# Mutations in a minibinder against the arginine repressor

The binder covers a largely helical surface of the arginine repressor, where a hydrophobic patch lies between a short loop and a row of charged side chains. The binder is a helical protein of 90 residues. All structures and binding effects described here are computed, and none is measured.

Target sequence: MKNARHRAILQTIASRPVHSQEELMQHLAEQGFDVTQATVSRDIKELGLLKVALKKNGNGAASFKYVEPGASREYPSRLHRVVAEFVEQINGSVNLIVLRTPPGSAMMLASAIDQSTWPEVIGTIGGDDTVVVILSDPEKLPIVMQRFQDMKDAGL

Starting binder: DRLYRAASSLFNFFNRAGRSRALREFLLRLRDGDSYDDIRRSLRRRRRRARSRRRRGAYRAFLRFLEFLRRAGGSRRADRIFDILYDFFN

A model of the two together, with the target as the first chain:
């Protein structure tokens, strides 16, 4: 039945990485669900499953896995990944945080910060290798600086 | 670093062009392991057929990114940069 099949899908992707619809079909068949790829595709859409990037082989041909919405805590946020990759220095003054990047990378970093919609941040200005983060309140400087520093220190 | 610069250039063109379906599809092909040569040929064909300077620029930026990604092949840094770009646009 559909409900039992949906539970099996959720249990399968929670217990192991599933990289394709064909792979999911195989796992379902092993559990006694003989379904078509069209049925699995519909189930994925109905369940709202997410595709989360994985590292494989290190050749730029990254794969993904299916996850249930809300189970992506193991996958670092975009801002975390961008900060870890692109932020070289972090400095603060009053209500400004100055982030230094490799040449050309400032706009990608600024975009990631803007998309995170942190309430303390009223805007950013990106040059070529520098992002200025403008805070609404100087008293928030230490907390926001620590968030950036934590992301940088944690790496990926 | 030339890879960072190529990635950032692609981001800027793709972001300004809006969420171009064709450029998104090329990122998916690359992620799925399609050959660099096949993707490169398709990008070159699309660039030659493009009618706007903006779109031709986006395909040129993708070709540049692809070349530096290939030269950096196998590095964890290259994989991380690709994953970041993929996530921005997919």
């Amino acid at each position: 039945m559909k409900n039992a099949r949906h539970r099996a899908i959720l249990q399968t992707i929670a217990s192991r990485p599933v990289h394709s619809q064909e792979e999911l079909m195989q796992h379902l068949a092993e559990q006694g669900f003989d379904v078509t790829q069209a049925t699995v595709s519909r189930d994925i859409k109905e369940l709202g499953l997410l595709k989360v990037a994985l590292k494989k082989n290190g050749n730029g041909a990254a794969s993904f896995k299916y996850v249930e919405p809300g189970a992506s805590r193991e996958y670092p946020s975009r801002l975390h990944r961008v900060v870890a990759e692109f932020v070289e220095q972090i400095n603060g003054s009053v209500n400004l945080i100055v982030l230094r990047t490799p040449p050309g990378s400032a706009m990608m970093l600024a975009s990631a910060i803007d998309q995170s919609t942190w309430p303390e941040v009223i805007g950013t200005i990106g040059g070529d290798d520098t992002v200025v983060v403008i805070l609404s309140d100087p008293e928030k400087l230490p907390i926001v600086m620590q968030r950036f520093q934590d992301m940088k220190d944690a790496g990926l | 670093d030339r890879l960072y610069r190529a990635a950032s250039s692609l981001f800027n063109f793709f972001n300004r062009a809006g969420r171009s379906r064709a450029l998104r599809e090329f990122l998916l092909r690359l992620r799925d392991g399609d050959s660099y040569d096949d993707i490169r040929r398709s990008l070159r064909r699309r660039r030659r057929r493009a009618r706007s300077r903006r779109r031709r620029g986006a395909y040129r930026a993708f070709l540049r990114f692809l070349e530096f990604l290939r030269r950096a092949g196998g590095s964890r840094r290259a994989d991380r940069i690709f994953d970041i770009l993929y996530d921005f646009f997919n």

At the start, binder helix 1 lies along target Pro102 to Ser111, while helix 5 meets target Arg78, Arg81, Val82 and Glu85. Each candidate is made from the running best, initially the starting binder, and compared with it. Mutated positions always belong to the binder.

## Ala7→Ile + Ser75→His + Phe88→Trp

Ala7 grazes target Met108, Ser75 makes no lasting contact, and Phe88 nestles among target Arg78, Val82, Met108, Ser111 and Ala112. In simulations of the complex, this candidate binds far less favorably than the running best. It has no reliable pose. Tryptophan may overfill the hydrophobic site, although isoleucine could also crowd Met108.

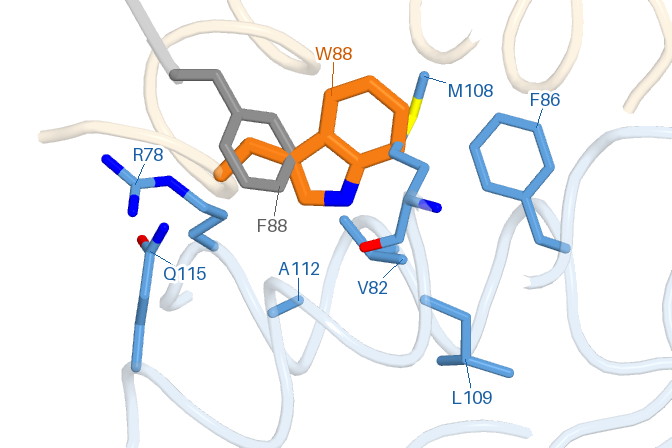
Phe88→Trp overlaid on the earlier pose near target Val82, Met108 and Ala112, with the old side chain gray, the new one orange and target residues blue. The close-ups each come from a single predicted structure, whose polar contacts are dashed; some don't hold up in repeat predictions, and the text doesn't count them.

## Tyr4→Leu + Arg5→Glu

Tyr4 hydrogen-bonds to target Glu85 and packs against Glu85, Phe86 and Pro102, while Arg5 brushes target Pro103. Once these mutations are introduced, the design is predicted to bind more tightly, and both carry forward. Leu4 retains only the Phe86 contact, and Glu5 still brushes Pro103. Binder Ser8 now packs against target Ser105, and binder Asn12 hydrogen-bonds to the backbone of target Gly104. The smaller leucine may let helix 1 settle against this loop.

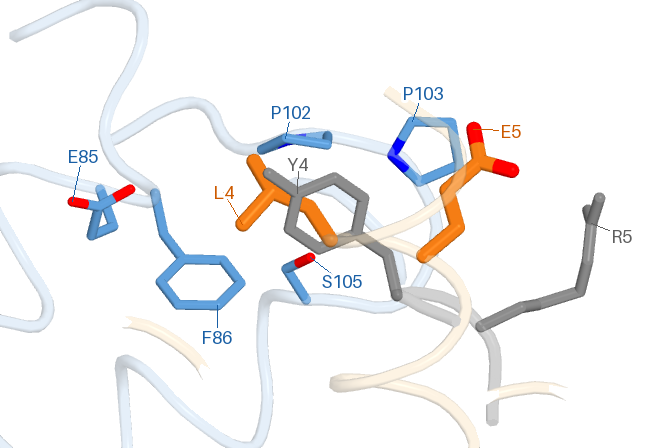
Tyr4→Leu + Arg5→Glu beside target Glu85, Phe86, Pro102 and Pro103.

## Ala7→Leu + Arg77→His + Arg80→Val + Phe88→Met

Ala7 skims target Met108, and Phe88 fills the hydrophobic site. Both arginines form salt bridges with target Glu85, and Arg80 also rests on target Leu156. Together, the mutations are predicted to reduce affinity sharply. The model cannot place the binder with confidence, plausibly because two charge pairs and an aromatic anchor disappear at once.

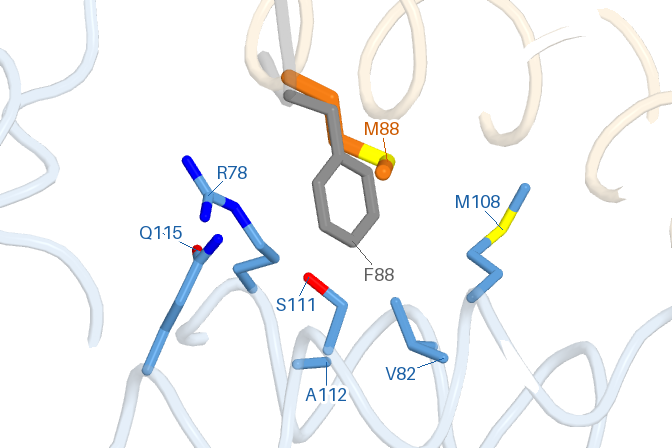
Phe88→Met overlaid on the earlier pose near target Arg78, Val82 and Met108.

## Leu4→Phe + Glu5→Ile + Arg19→Gly

Leu4 rests on target Phe86, Glu5 lightly touches target Pro103, and Arg19 has no steady partner. In the modelled complex, the candidate binds much less favorably. Phe4 reaches target Glu85, Phe86 and Pro102, Ile5 stays near Pro103, and Gly19 makes no contact. Binder Ser8 stops packing against target Ser105, suggesting that a ring at position 4 props the helix away from the loop. Glycine could also loosen the binder's fold.

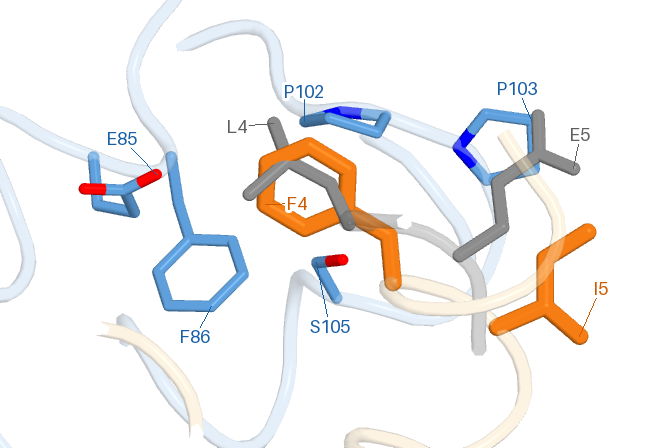
Leu4→Phe + Glu5→Ile near target Glu85, Phe86, Pro102 and Pro103.

## Ser8→Gly + Phe11→Tyr + Gly74→Asp

Ser8 hydrogen-bonds to and packs against target Ser105, Phe11 lies on target Met107 and Met108, and Gly74 has no steady contact. With these mutations, the design becomes a tighter binder in the prediction and is the new running best. Tyr11 keeps both methionine contacts and adds a hydrogen bond to target Ser111. Gly8 skims target Gly104, Ser105 and Met108, while Asp74 remains unengaged. Binder Leu4 and Glu5 gain packing on target Pro102 and Pro103, respectively. A closer approach and the added hydroxyl may both help.

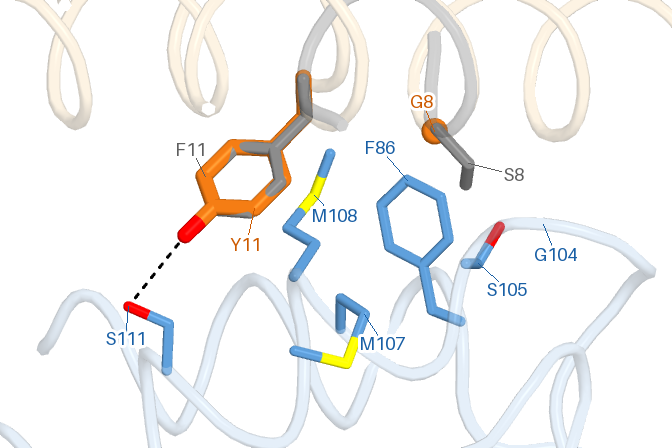
Phe11→Tyr + Ser8→Gly beside target Ser105, Met107, Met108 and Ser111.

## Arg31→Asp + Arg77→His + Arg80→Tyr

Arg31 has no persistent partner, whereas Arg77 and Arg80 pair with target Glu85, and Arg80 also contacts target Leu156. The combination is computed to be strongly affinity-reducing. No dependable pose emerges. Neither histidine nor tyrosine is normally positive, so Glu85 probably loses its charge partners.

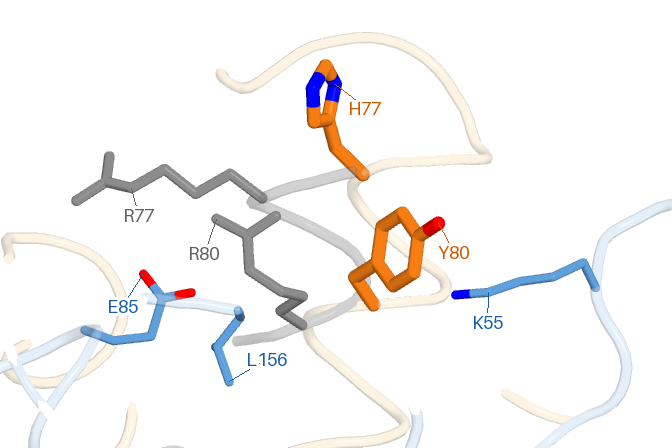
Arg80→Tyr + Arg77→His overlaid on the earlier pose near target Glu85 and Leu156.

## Gly8→Tyr + Asn12→Leu

Gly8 sits lightly against target Gly104, Ser105 and Met108, and Asn12 hydrogen-bonds to the Gly104 backbone. Modelled with the target, this candidate binds far less favorably. Its placement is uncertain. Tyrosine probably lacks room against the loop, and leucine cannot form the side-chain hydrogen bond.

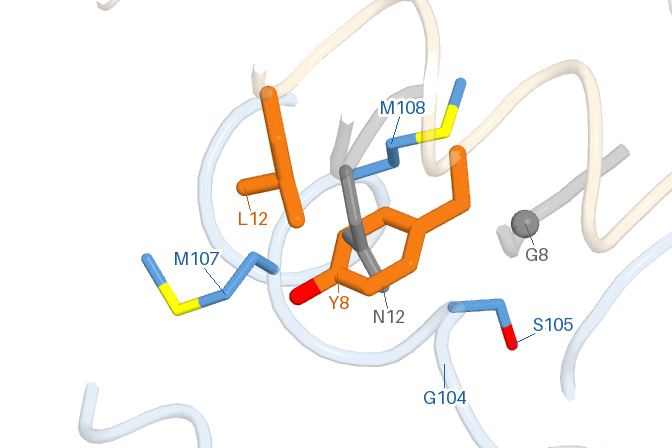
Gly8→Tyr + Asn12→Leu near target Gly104, Ser105, Met107 and Met108.

## Ser9→Thr + Ile81→Gln + Asp83→Ile

Ser9, Ile81 and Asp83 make only glancing contacts, with target Gly104, Glu85 and Arg81, respectively. Once they are replaced, the design is expected to be a much weaker binder. No confident pose is found, and such light contacts do not explain the loss.

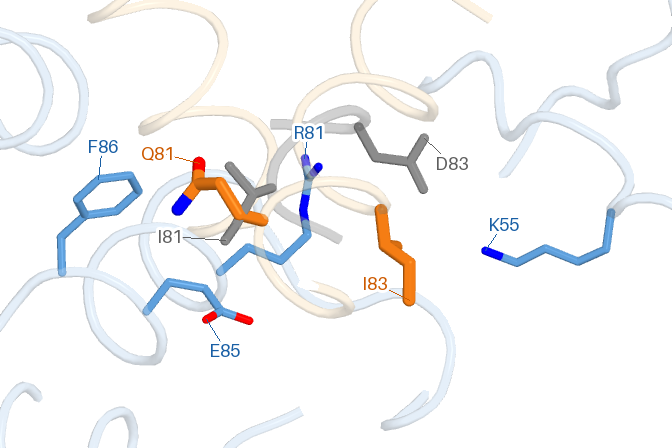
Ile81→Gln + Asp83→Ile overlaid on the earlier pose near target Arg81 and Glu85.

## Leu4→Ala + Glu5→Met + Arg77→Gln

Leu4 now packs against target Glu85, Phe86 and Pro102, Glu5 rests on target Pro103, and Arg77 pairs with Glu85. These mutations are predicted to lower affinity greatly. Ala4 reaches only Phe86, Met5 keeps the Pro103 contact, and Gln77 merely grazes Glu85. Alanine may be too small for its site, with the lost salt bridge possibly adding to the cost.

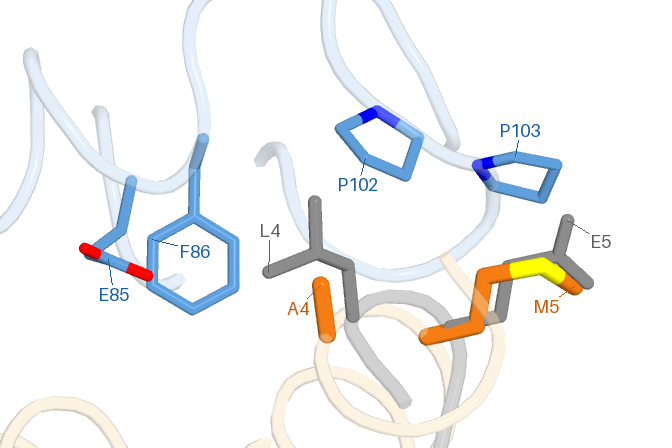
Leu4→Ala + Glu5→Met beside target Phe86, Pro102 and Pro103.

## Gly8→His + Arg77→His + Phe88→Lys

Gly8 lies close to the target loop, Arg77 bridges to target Glu85, and Phe88 contacts target Arg78, Val82, Met108 and Ala112. In simulations, the candidate binds much less favorably than the running best. It finds no reliable position. Lysine would put a positive charge in a hydrophobic site beside Arg78, and His8 may crowd the loop.

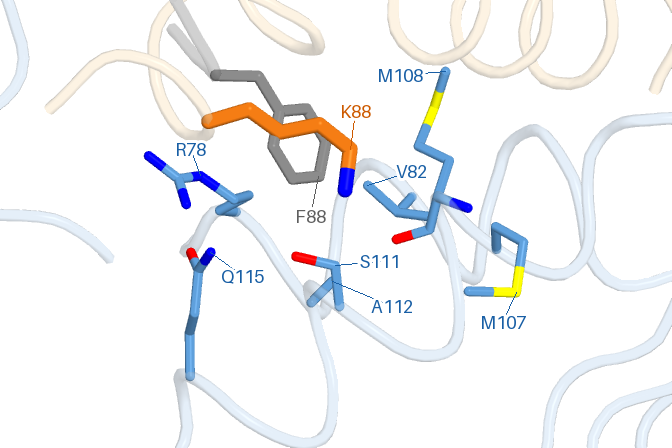
Phe88→Lys overlaid on the earlier pose near target Arg78, Val82, Met108 and Ala112.

## Gly8→Ser + Asn12→Trp + Asp74→Tyr

Gly8 skims the target loop, Asn12 bonds to the backbone of target Gly104, and Asp74 lacks a steady partner. With these changes, predicted binding becomes far weaker. Ser8 regains its hydrogen bond to target Ser105, Trp12 trades the backbone bond for packing on target Met107, and Tyr74 stays unengaged. Binder Arg24 also approaches the like-charged target Lys51. Earlier running bests tolerate Ser8, so the lost bond or this repulsion is the likelier cause.

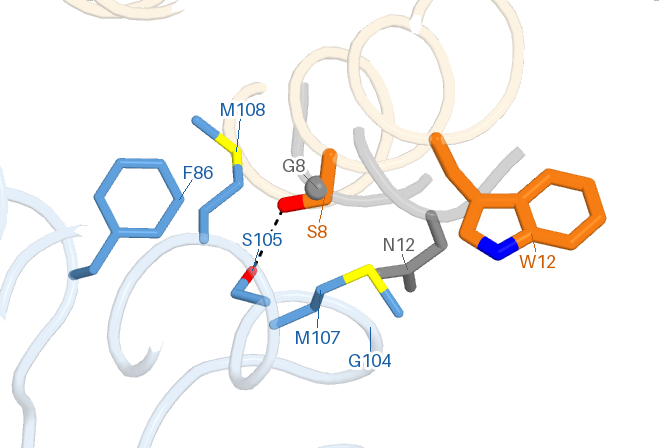
Gly8→Ser + Asn12→Trp beside target Gly104, Ser105 and Met107.

## Leu4→Ala + Arg31→Ile + Asp79→Tyr + Ile84→Gln

Leu4 contacts target Glu85, Phe86 and Pro102, and Ile84 packs against target Arg81, Val82 and Glu85. Arg31 and Asp79 have no lasting contacts. The set is computed to cut affinity severely. The pose is unresolved, perhaps because shrinking one hydrophobic side chain and making another polar weakens both interface helices.

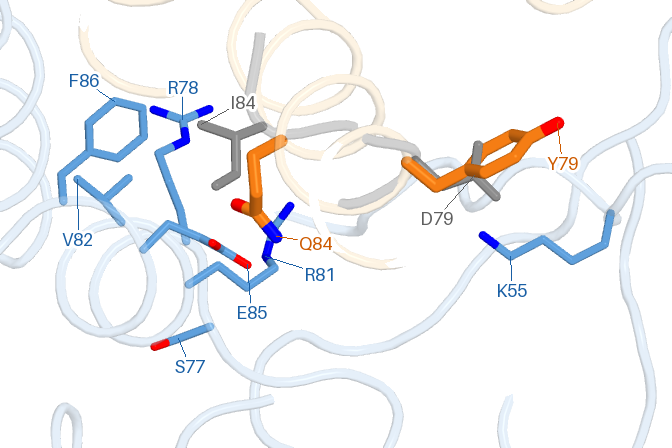
Ile84→Gln + Asp79→Tyr overlaid on the earlier pose near target Arg81, Val82 and Glu85.

## Ser9→Arg + Arg31→Trp + Asp83→Phe + Leu85→Ile

Ser9, Asp83 and Leu85 lightly touch target Gly104, Arg81 and Met108, respectively, and Arg31 has no steady partner. In the modelled complex, this candidate binds more favorably, and all four mutations carry forward. Arg9 packs on Gly104 and forms a salt bridge with target Asp128. Trp31 and Phe83 lie against target Lys51, Phe83 also covers Arg81, and Ile85 still brushes Met108. The pose shifts: binder Ile84 reaches target Phe86 and Met108, while binder Arg77 releases target Glu85. The new charge pair and broader packing could each contribute.

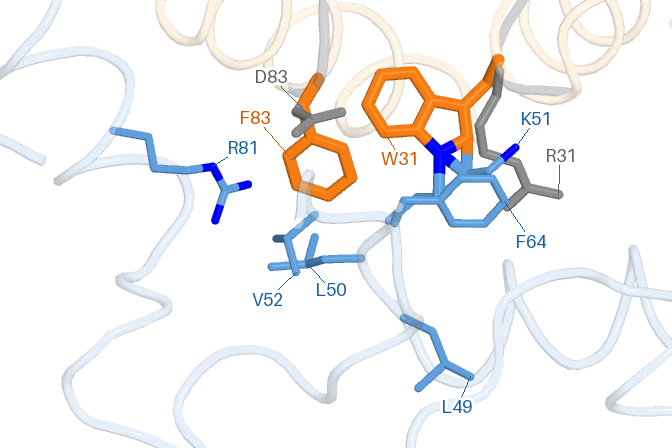
Asp83→Phe + Arg31→Trp near target Lys51 and Arg81, with the old binder overlaid on the new pose.

## Trp31→Arg + Phe83→Glu

Both rings rest on target Lys51, and Phe83 also contacts target Arg81. Once they are replaced, the design is predicted to bind about as tightly as before, and the running best is retained. Arg31 only grazes Lys51, and Glu83 only grazes Arg81, while binder Arg77 regains its salt bridge with target Glu85. The rings appear dispensable, which points to Arg9 or Ile85 as the source of the preceding gain, although the restored bridge may mask a loss.

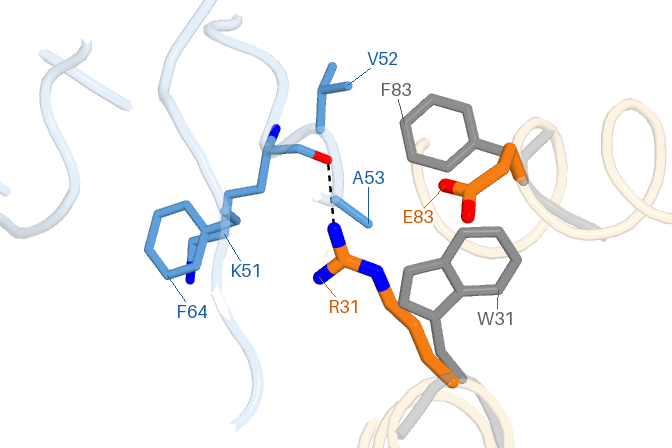
Trp31→Arg + Phe83→Glu near target Lys51 and Val52, with the old binder overlaid on the new pose.

## Glu5→Trp + Asn12→Val + Phe83→Leu

Glu5 packs on target Pro103, Asn12 bonds to the target Gly104 backbone and contacts target Met107, and Phe83 covers target Lys51 and Arg81. These mutations are predicted to be strongly affinity-reducing. Trp5 keeps Pro103, Val12 keeps only Met107, and Leu83 just brushes its partners. Binder Arg9 loses both Gly104 and its salt bridge with target Asp128. Since the preceding candidate tolerates losing Phe83, disruption along helix 1 is the likelier explanation.

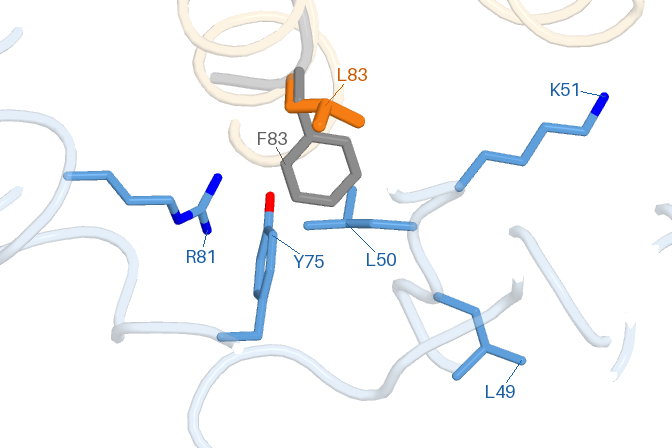
Phe83→Leu beside target Lys51 and Arg81.

## The final design

The best design overall carries Tyr4→Leu + Arg5→Glu + Ser8→Gly + Ser9→Arg + Phe11→Tyr + Arg31→Trp + Gly74→Asp + Asp83→Phe + Leu85→Ile. It is predicted to bind far better than the starting binder, with a confidently modelled interface.

Final binder: DRLLEAAGRLYNFFNRAGRSRALREFLLRLWDGDSYDDIRRSLRRRRRRARSRRRRGAYRAFLRFLEFLRRAGDSRRADRIFFIIYDFFN

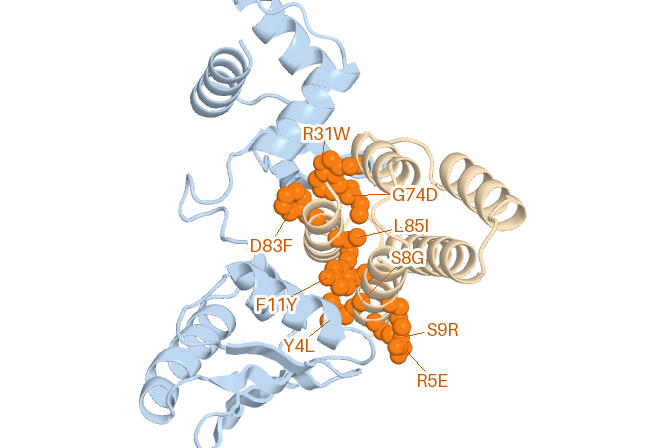
The final complex, with the target pale blue, the binder pale orange and side chains that differ from the start shown as orange spheres.

## What the target wants from a binder

Because every candidate combines mutations, preferences at single positions are inferences. On binder helix 1, the predictions favor a medium-sized aliphatic residue at position 4, against target Phe86 and Pro102, and a minimal one at position 8. They also favor Arg9 paired with target Asp128, Tyr11 spanning target Met107, Met108 and Ser111, and Asn12 bonded to the target Gly104 backbone.

On helix 5, they favor hydrophobic Ile84 and Phe88 over target Val82 and Met108, flanked by salt bridges from binder Arg80 to target Glu85 and from binder Asp87 to target Arg78 and Arg81. Asp87 is never varied, and binder positions 31, 77 and 83 appear less critical as contacts.

The predictions disfavor combinations that put bulk at binder positions 7 or 8, alanine or a ring at 4, a hydrophobic residue at 12 or a polar one at 84, as well as those that replace Arg80 or Phe88.